The target is the Holliday junction resolvase RuvC from Bacteroidota.

Target sequence: MNTSNTSDRLLLSVDAGIRTGLALFNNQGQLVWYRSHNMGSISGLRRAVYPLLKSIDGLEYLIIEGGGPVAETWIHAAGKLGITTIRTDAGEWRRDLLYNRQQRSGTKAKQTAVKMAMQFIKSSDAPGMNIPTHDAAEAILTGLWGCFKAGWIVRLPDLNK

Starting minibinder sequence: DEERRELAQALAILRLEMGPGAPEVSDVNVDAARERLARELAEAMSLEELEAEYDRIMEEVSQ

A model of the two together, with the target as the first chain:
């Protein structure tokens, strides 16, 4: 029996691709875990996605960045499970994240997704302080954006320090 | 064959993420473990055996 110690409403963000970034959040905007998987192929991904999503008790939202057959596979599986899907792209979530921080004026260097995700991880109680790979970092940031869009947090944190 | 390898890949992911002792804390990258397990499953199991294992997992998650 798995130990289901969370009864929270959950949100999963996916940086869709054959190399897939995943980040799971609770309804307080806290990062529960993050992953990076090479899914191997679209056919293998199709076989894994549904049972993986089904296994996450309390999953309400799927936030997905990316398009094409990989993204549609996740969206189709979420639809079968009644999980609400929010689609985005890097431009949309990045603009919201930067705009809400009022960092338009004079910031010299643009932060990479990895640096921004590390800033968030350091500011939270999430265990496992490993530096995320690029795809996991993208999933963390889109998941944080998703929590904001779902109304689970009222503002995006300032990650440009 | 191709279908067998693809099913072994899917099973490796599912075993790493859903099985007893799956990580309960943040984990960044499990590719090496996935690749190892997928190869082991593909080498040890026929397509019929892999399908049976997949079906068992699907029954478990359908509670």
């Amino acid at each position: 029996m798995n130990t289901s110690n969370t009864s929270d409403r959950l949100l999963l963000s996916v940086d869709a691709g054959i190399r897939t970034g995943l980040a799971l959040f609770n309804n307080q905007g806290q990062l529960v875990w993050y992953r990076s998987h090479n899914m191997g192929s679209i056919s293998g991904l199709r076989r894994a996605v549904y049972p993986l999503l089904k296994s996450i008790d309390g999953l309400e939202y799927l936030i997905i960045e990316g398009g094409g057959p990989v993204a549609e596979t996740w969206i189709h599986a979420a639809g079968k499970l009644g999980i609400t899907t929010i689609r985005t792209d890097a431009g949309e979530w990045r603009r919201d994240l930067l705009y809400n921080r009022q960092q338009r004026s004079g910031t010299k260097a643009k932060q990479t997704a990895v640096k921004m995700a590390m800033q968030f991880i350091k500011s939270s109680d999430a265990p496992g302080m490993n530096i995320p790979t690029h795809d996991a970092a993208e999933a963390i940031l889109t998941g944080l954006w998703g929590c904001f869009k779902a109304g689970w947090i009222v503002r995006l944190p300032d990650l440009n320090k | 064959d191709e279908e067998r390898r693809e099913l072994a890949q899917a099973l490796a992911i599912l075993r790493l993420e859903m099985g007893p002792g799956a990580p309960e804390v943040s984990d960044v990258n499990v590719d090496a473990a996935r690749e190892r397990l997928a190869r082991e499953l593909a080498e040890a199991m026929s397509l019929e055996e892999l399908e049976a294992e997949y079906d068992r997992i699907m029954e478990e998650v359908s509670q």

All structures and binding effects described here are computed, and none is measured.

## Step 1: Val25

Problem: Does p.Val25Glu make the starting design a better or a worse predicted binder?

Solution: A worse one. In the binder's loop, Val25 rests against target Pro127 and makes a backbone hydrogen bond to target Arg35. Glutamate keeps no steady contact, suggesting that a charged side chain sits poorly here. The starting design remains the current lead.

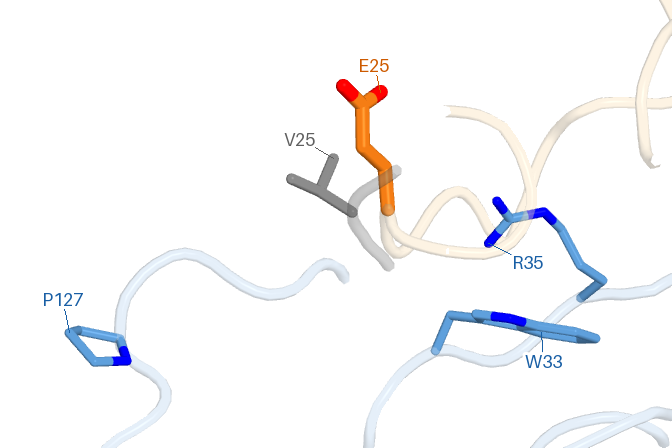
The p.Val25Glu substitution, with the old side chain in gray, the new one in orange, and target Trp33, Arg35 and Pro127 in blue. Throughout, dashed lines are the polar contacts of just the one model drawn; the text counts only contacts that most of the models share.

## Step 2: Met18

Problem: Following p.Met18Phe, how does predicted binding compare with the current lead's?

Solution: It is worse. Met18, in the binder's first helix, lies against target Ser55. With phenylalanine, the binder cannot be placed reliably. A rigid ring may fit badly where flexible methionine can adapt.

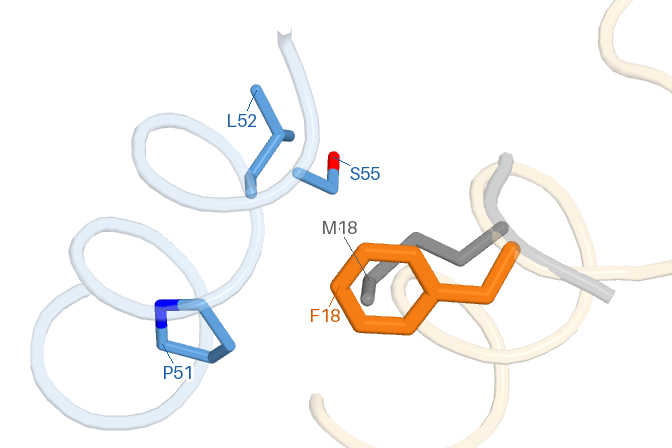
The p.Met18Phe substitution beside target Pro51, Leu52 and Ser55.

## Step 3: Leu14

Problem: Is predicted binding preserved, improved or reduced following p.Leu14Met?

Solution: Reduced. Leu14, also in the binder's first helix, nestles against a nonpolar patch formed by target Ala48, Pro51 and Leu52. Methionine is hydrophobic too, yet yields no dependable pose, so leucine's branched shape probably matters.

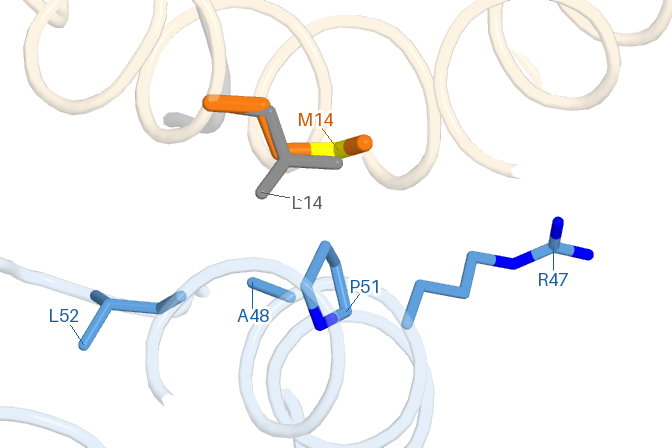
The p.Leu14Met substitution with target Arg47, Ala48, Pro51 and Leu52.

## Step 4: Leu16, Val28 and Ala32

Problem: Is p.Leu16Ile + p.Val28Pro + p.Ala32Glu expected to keep, gain or lose binding?

Solution: It is likely to gain binding, and becomes the current lead. Binder positions 16 and 32 have no steady target contact before or after. Val28, in the binder's second helix, packs against target Tyr34, Pro132 and Thr133 and shares a backbone hydrogen bond with target Ser36. Its replacement only grazes target Ile131, and binder Glu6 loses its hydrogen bond to target Ser43.

These losses do not explain the improvement. Proline may stiffen the start of the helix, but no single substitution can take the credit.

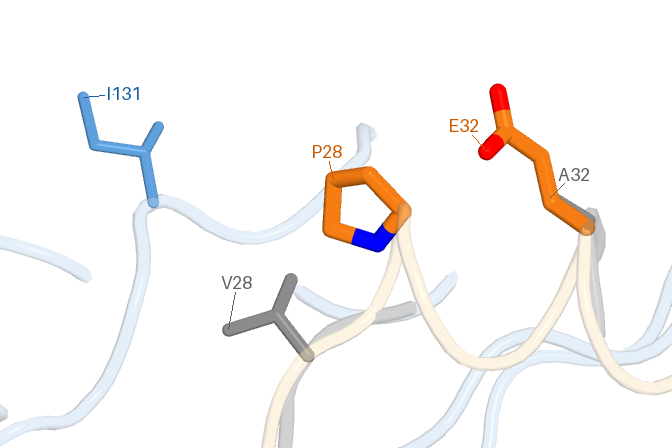
The p.Val28Pro + p.Ala32Glu substitutions with target Ile131, the old binder laid onto the new pose.

## Step 5: Gln9, Pro23 and Asp27

Problem: Is predicted binding enhanced by p.Gln9Glu + p.Pro23Gly + p.Asp27Asn?

Solution: No, it is essentially unaltered, and the current lead stays. In the first helix, binder position 9 switches its hydrogen bond from the backbone of target Asn38 to target Ser41. In the binder's loop, Gly23 gives up proline's backbone bond to target Arg35, while Asn27 gains one to target Tyr34. Contacts also come and go elsewhere, so gains and losses may cancel.

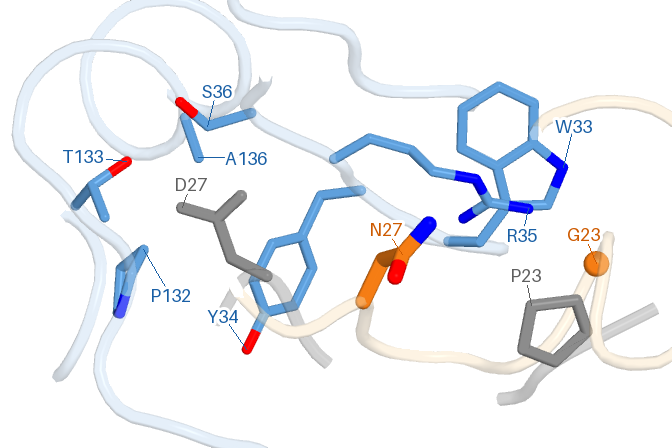
The p.Pro23Gly + p.Asp27Asn substitutions with target residues including Trp33, Tyr34, Arg35 and Ser36.

## Step 6: Glu6, Ser26 and Glu35

Problem: Does p.Glu6Ile + p.Ser26Lys + p.Glu35Lys give a better or a worse predicted binder?

Solution: A far worse one, with no trustworthy pose. In the current lead, Glu6 brushes the target around Ser43, loop residue Ser26 brushes target Tyr34 and Asn130, and binder Glu35 has no steady partner. Such light contacts hardly explain the drop. All three substitutions make the binder more positive, which may be unwelcome near the target's arginines.

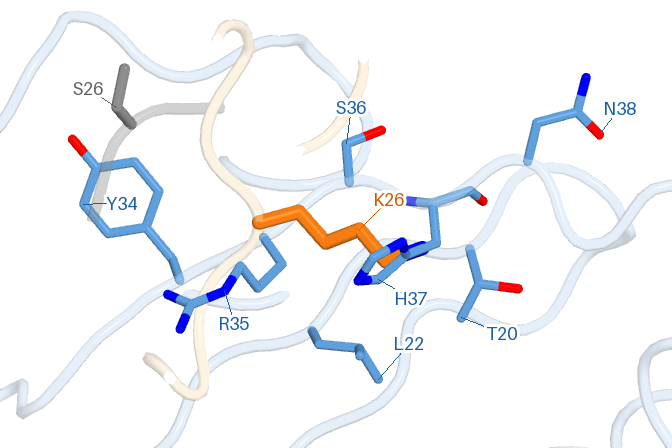
The p.Ser26Lys substitution laid onto the earlier pose, with target residues including Tyr34 through Asn38.

## Step 7: Ala10, Glu17 and Tyr54

Problem: After p.Ala10Ser + p.Glu17Arg + p.Tyr54Phe, how does the binder compare with the current lead?

Solution: It is predicted to bind far worse, and its placement becomes uncertain. Binder Glu17 forms a salt bridge with target Arg35 and a hydrogen bond with target His37, so arginine would bring like charges together. Phenylalanine lacks the hydroxyl with which binder Tyr54, in the third helix, can bond to the backbone of target Arg47. Binder Ala10 makes only light contact. Any of the three could contribute.

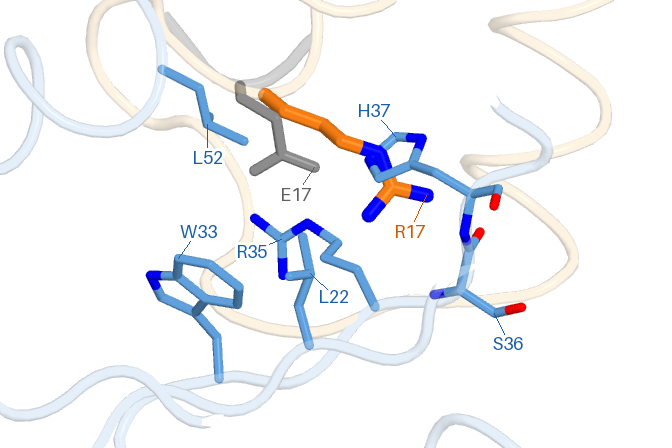
The p.Glu17Arg substitution laid onto the earlier pose, with target residues including Arg35, His37 and Leu52.

## Step 8: Glu35

Problem: Does p.Glu35Gln preserve, improve or reduce computed binding?

Solution: It reduces it sharply. Glu35, in the binder's second helix, has no steady target contact, and glutamine merely skims target Asn38. Elsewhere, binder Ile13 loses its packing against target His37, as does binder Arg34 against target Asn38. Direct contacts at position 35 do not account for the result, though its negative charge may help at a distance or steady the helix.

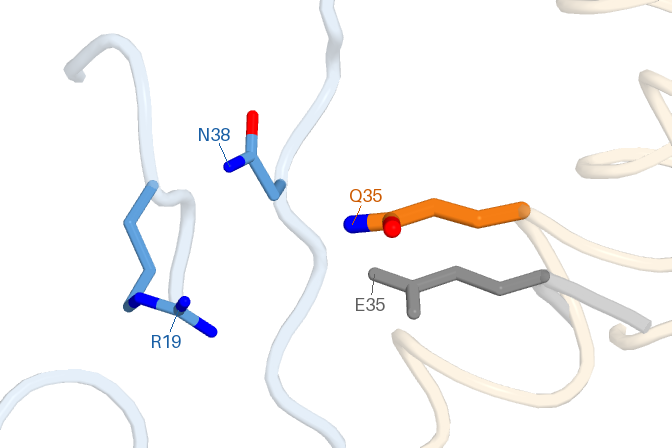
The p.Glu35Gln substitution with target Arg19 and Asn38.

## Step 9: Gln9

Problem: Should we expect p.Gln9Asp to keep, gain or lose binding?

Solution: It is expected to gain binding, and becomes the current lead. Binder Asp9 hydrogen-bonds to target Ser41, whereas glutamine reaches the backbone of target Asn38. The pose shifts: binder Glu6 gains packing and a salt bridge with target Arg47, and binder Ile13 trades target His37 for Leu45. Some packing against target Arg35 and Asn38 is lost.

Glutamate also reaches target Ser41 in step 5, alongside other substitutions and without a net gain. The shorter aspartate may therefore help through the way it seats the helix.

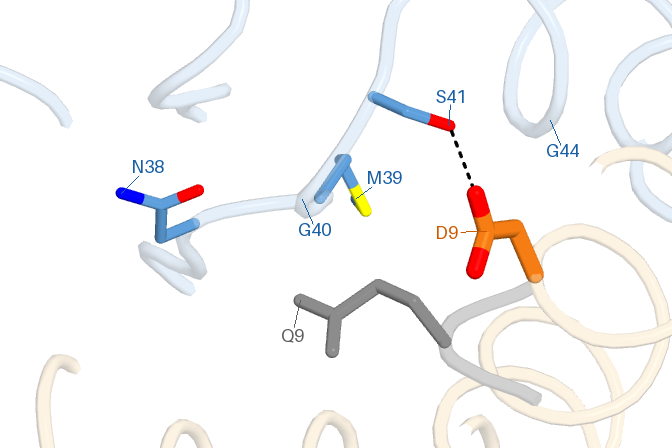
The p.Gln9Asp substitution with target Asn38, Met39, Gly40, Ser41 and Gly44.

## Step 10: Asp9, Val25 and Asp27

Problem: Does p.Asp9Asn + p.Val25Ile + p.Asp27Asn enhance modelled binding?

Solution: No, it diminishes it. Binder Asn9 leaves target Ser41 for the backbone of target Asn38 and Met39. The pose moves, and binder Glu6 loses its salt bridge. In the current lead, Val25 packs against target Tyr34, Pro132 and Thr133 and pairs backbones with target Ser36. Isoleucine manages only glancing contacts, as does binder Asn27, whose predecessor has no steady ones. This step cannot separate the three effects.

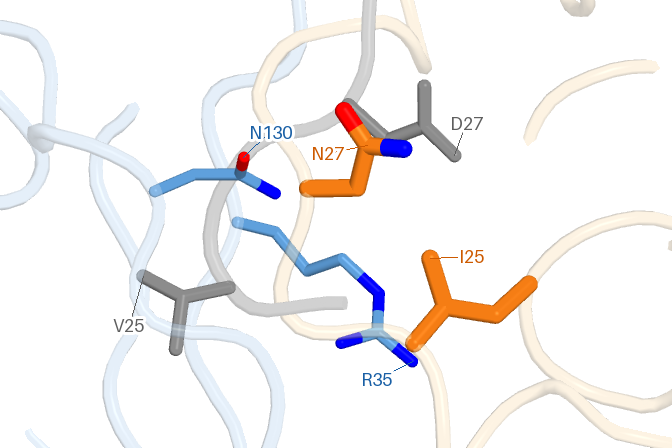
The p.Val25Ile + p.Asp27Asn substitutions with target Arg35 and Asn130, the old binder laid onto the new pose.

## Step 11: Ala10, Glu17 and Ile57

Problem: Is the binder predicted to be better or worse with p.Ala10Gln + p.Glu17Met + p.Ile57Phe?

Solution: Far worse, and no convincing complex emerges. Binder Ala10 now fits against target Gly44 and Arg47, where glutamine may be too large. Methionine cannot reproduce the salt bridge from binder Glu17 to target Arg35. Binder Ile57 only brushes target Pro51, making the first two substitutions likelier causes, though neither is isolated.

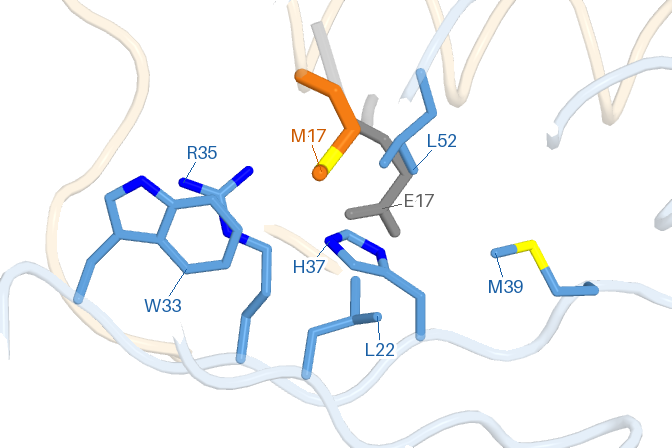
The p.Glu17Met substitution with target residues including Arg35, His37, Met39 and Leu52.

## Step 12: Asp31

Problem: Following p.Asp31Lys, how does modelled binding compare with the current lead's?

Solution: It is far worse. Asp31, in the binder's second helix, forms a salt bridge with target Arg19, and both packs against target Asn38 and hydrogen-bonds to its backbone. Lysine leaves the pose unresolved, plausibly because it replaces attraction to that arginine with repulsion.

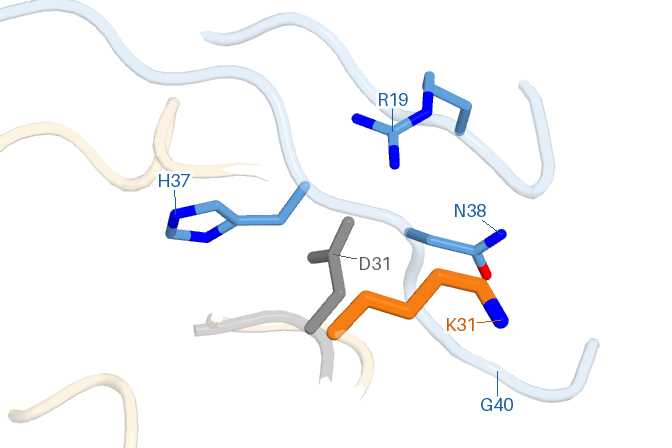
The p.Asp31Lys substitution laid onto the earlier pose, with target Arg19, His37, Asn38 and Gly40.

## Step 13: Arg34

Problem: Is computed binding preserved, improved or reduced after p.Arg34Leu?

Solution: Greatly reduced. From the second helix, binder Arg34 hydrogen-bonds to the backbone of target Asn38 and leans on target Met39. Leucine's side chain cannot make that bond and settles against target His37. The binder shifts, breaking the salt bridge between its Glu6 and target Arg47, so Arg34 probably helps hold the whole pose.

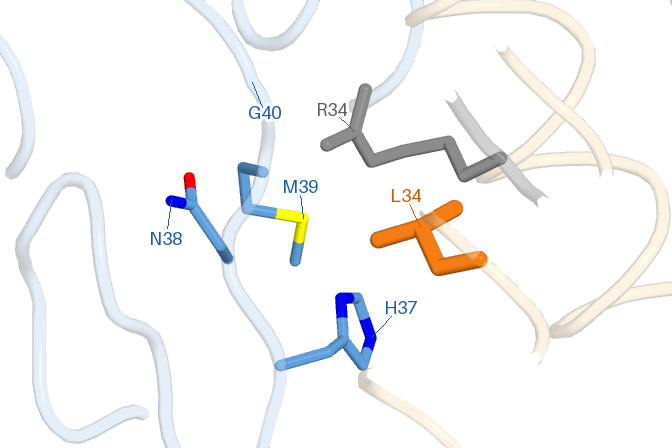
The p.Arg34Leu substitution with target His37, Asn38, Met39 and Gly40.

## Step 14: Asp31 again

Problem: Is p.Asp31Glu expected to keep, gain or lose binding?

Solution: It is likely to lose a great deal. Binder Glu31 retains the salt bridge with target Arg19 and the packing against target Asn38, but drops the hydrogen bond to that residue's backbone. The binder's third helix also loses some packing. Together with step 12, this suggests that the position needs aspartate's short reach as well as its charge.

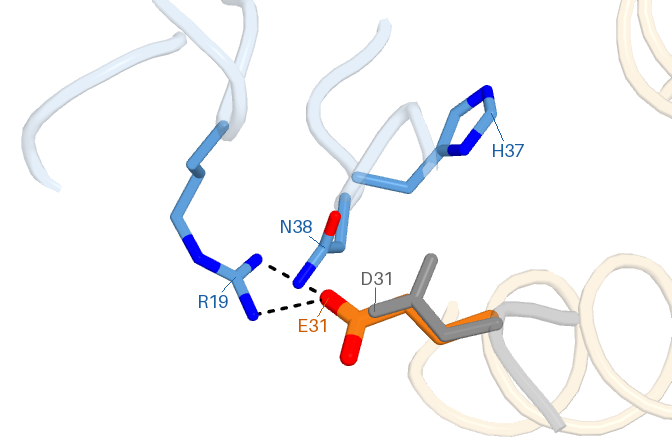
The p.Asp31Glu substitution with target Arg19, His37 and Asn38.

## Step 15: Val25, Ser26 and Val30

Problem: Is predicted binding enhanced by p.Val25Ile + p.Ser26Phe + p.Val30Asn?

Solution: No, it is greatly diminished. Binder Ile25 loses valine's packing and backbone bond, and only skims target Gly128 and Met129. Binder Phe26 loses serine's light contacts, and Asn30 gives up valine's packing against target His37. The pose shifts, and this stretch of the binder seems to disengage, though the blame cannot be divided.

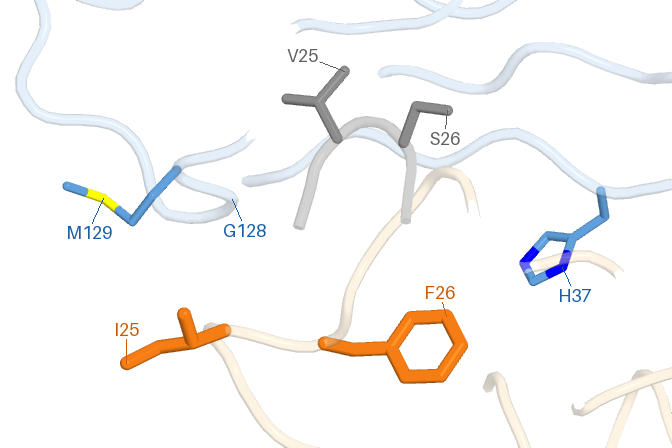
The p.Val25Ile + p.Ser26Phe substitutions with target His37, Gly128 and Met129, the old binder laid onto the new pose.

## Step 16: Val25 again

Problem: With p.Val25Ile alone, how does the binder compare with the current lead?

Solution: It is predicted to bind worse. The packing against target Tyr34, Pro132 and Thr133 and the backbone bond to target Ser36 give way to faint contact with target Arg35 and Gly128. One extra carbon appears to be too much for this niche, which may also contribute to the losses in steps 10 and 15.

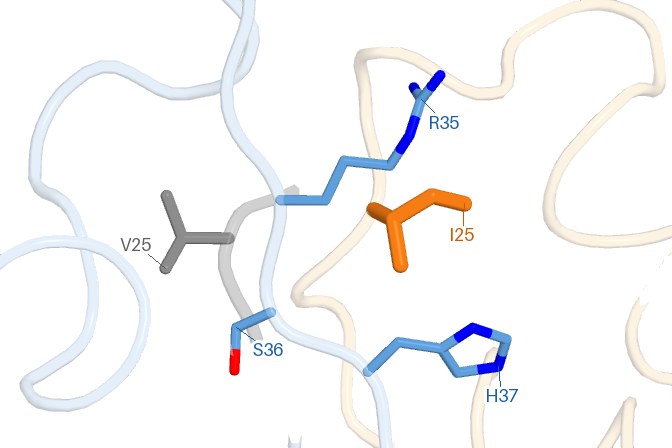
The p.Val25Ile substitution with target Arg35, Ser36 and His37, the old binder laid onto the new pose.

## Step 17: Leu14 again

Problem: Does p.Leu14Val preserve, improve or reduce predicted binding?

Solution: It reduces it greatly. Valine still touches target Ala48 and Pro51 but no longer reaches Leu52, and the binder's third helix loses some packing against target Pro51 and Ser55. Since methionine also fares worse in step 3, this patch seems to need both leucine's length and its shape.

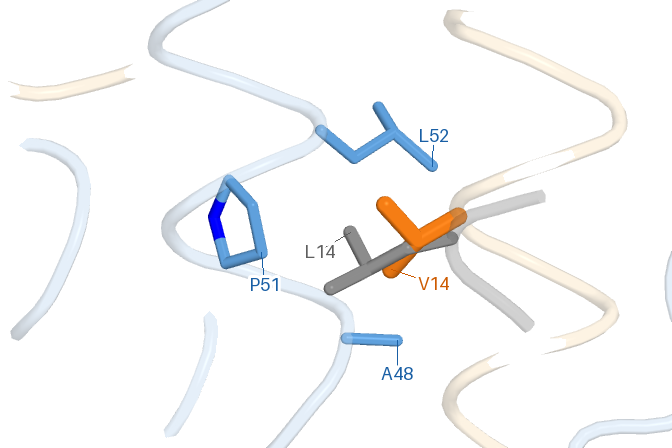
The p.Leu14Val substitution with target Ala48, Pro51 and Leu52.

## What this target wants

The best design is the lead from step 9, carrying p.Gln9Asp + p.Leu16Ile + p.Val28Pro + p.Ala32Glu. It is predicted to bind far better than the starting design, with a confidently modelled interface.

Final sequence: DEERRELADALAILRIEMGPGAPEVSDPNVDEARERLARELAEAMSLEELEAEYDRIMEEVSQ

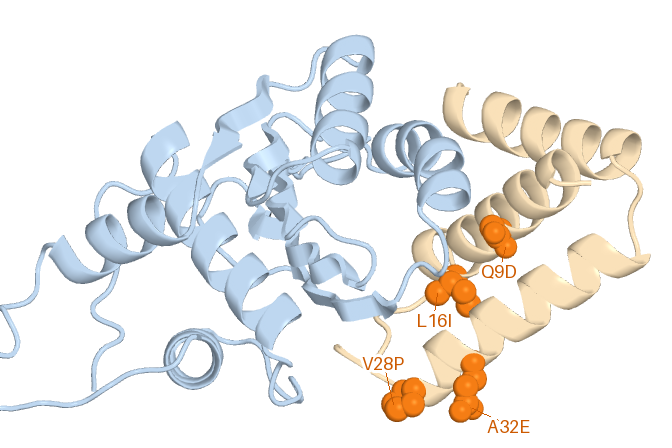
The whole final complex, with the target pale blue, the binder pale orange, and side chains that differ from the start as orange spheres.

Along the binder's first helix, the predictions favor acidic residues around a nonpolar center. Glu6, Asp9 and Glu17 meet target Arg47, Ser41 and Arg35, respectively. Between them, binder Ala10, Ile13 and Leu14 lie along the target helix from Gly44 to Leu52, with leucine preferred over methionine or valine at position 14. From the third helix, binder Tyr54, Met58 and Val61 add packing around target Pro51, although none is tested alone.

In the binder's loop and second helix, the predictions favor a compact Val25 whose backbone pairs with target Ser36, a short acidic Asp31 facing target Arg19, and Arg34 bonding to the backbone of target Asn38. They also favor keeping binder Glu35, despite its lack of a steady contact.

The predictions argue against making the binder more positive near this arginine-bearing surface, adding a ring at binder position 18, or assuming that similar side chains are interchangeable. At binder positions 14, 25 and 31, a difference of one carbon is enough to weaken modelled binding.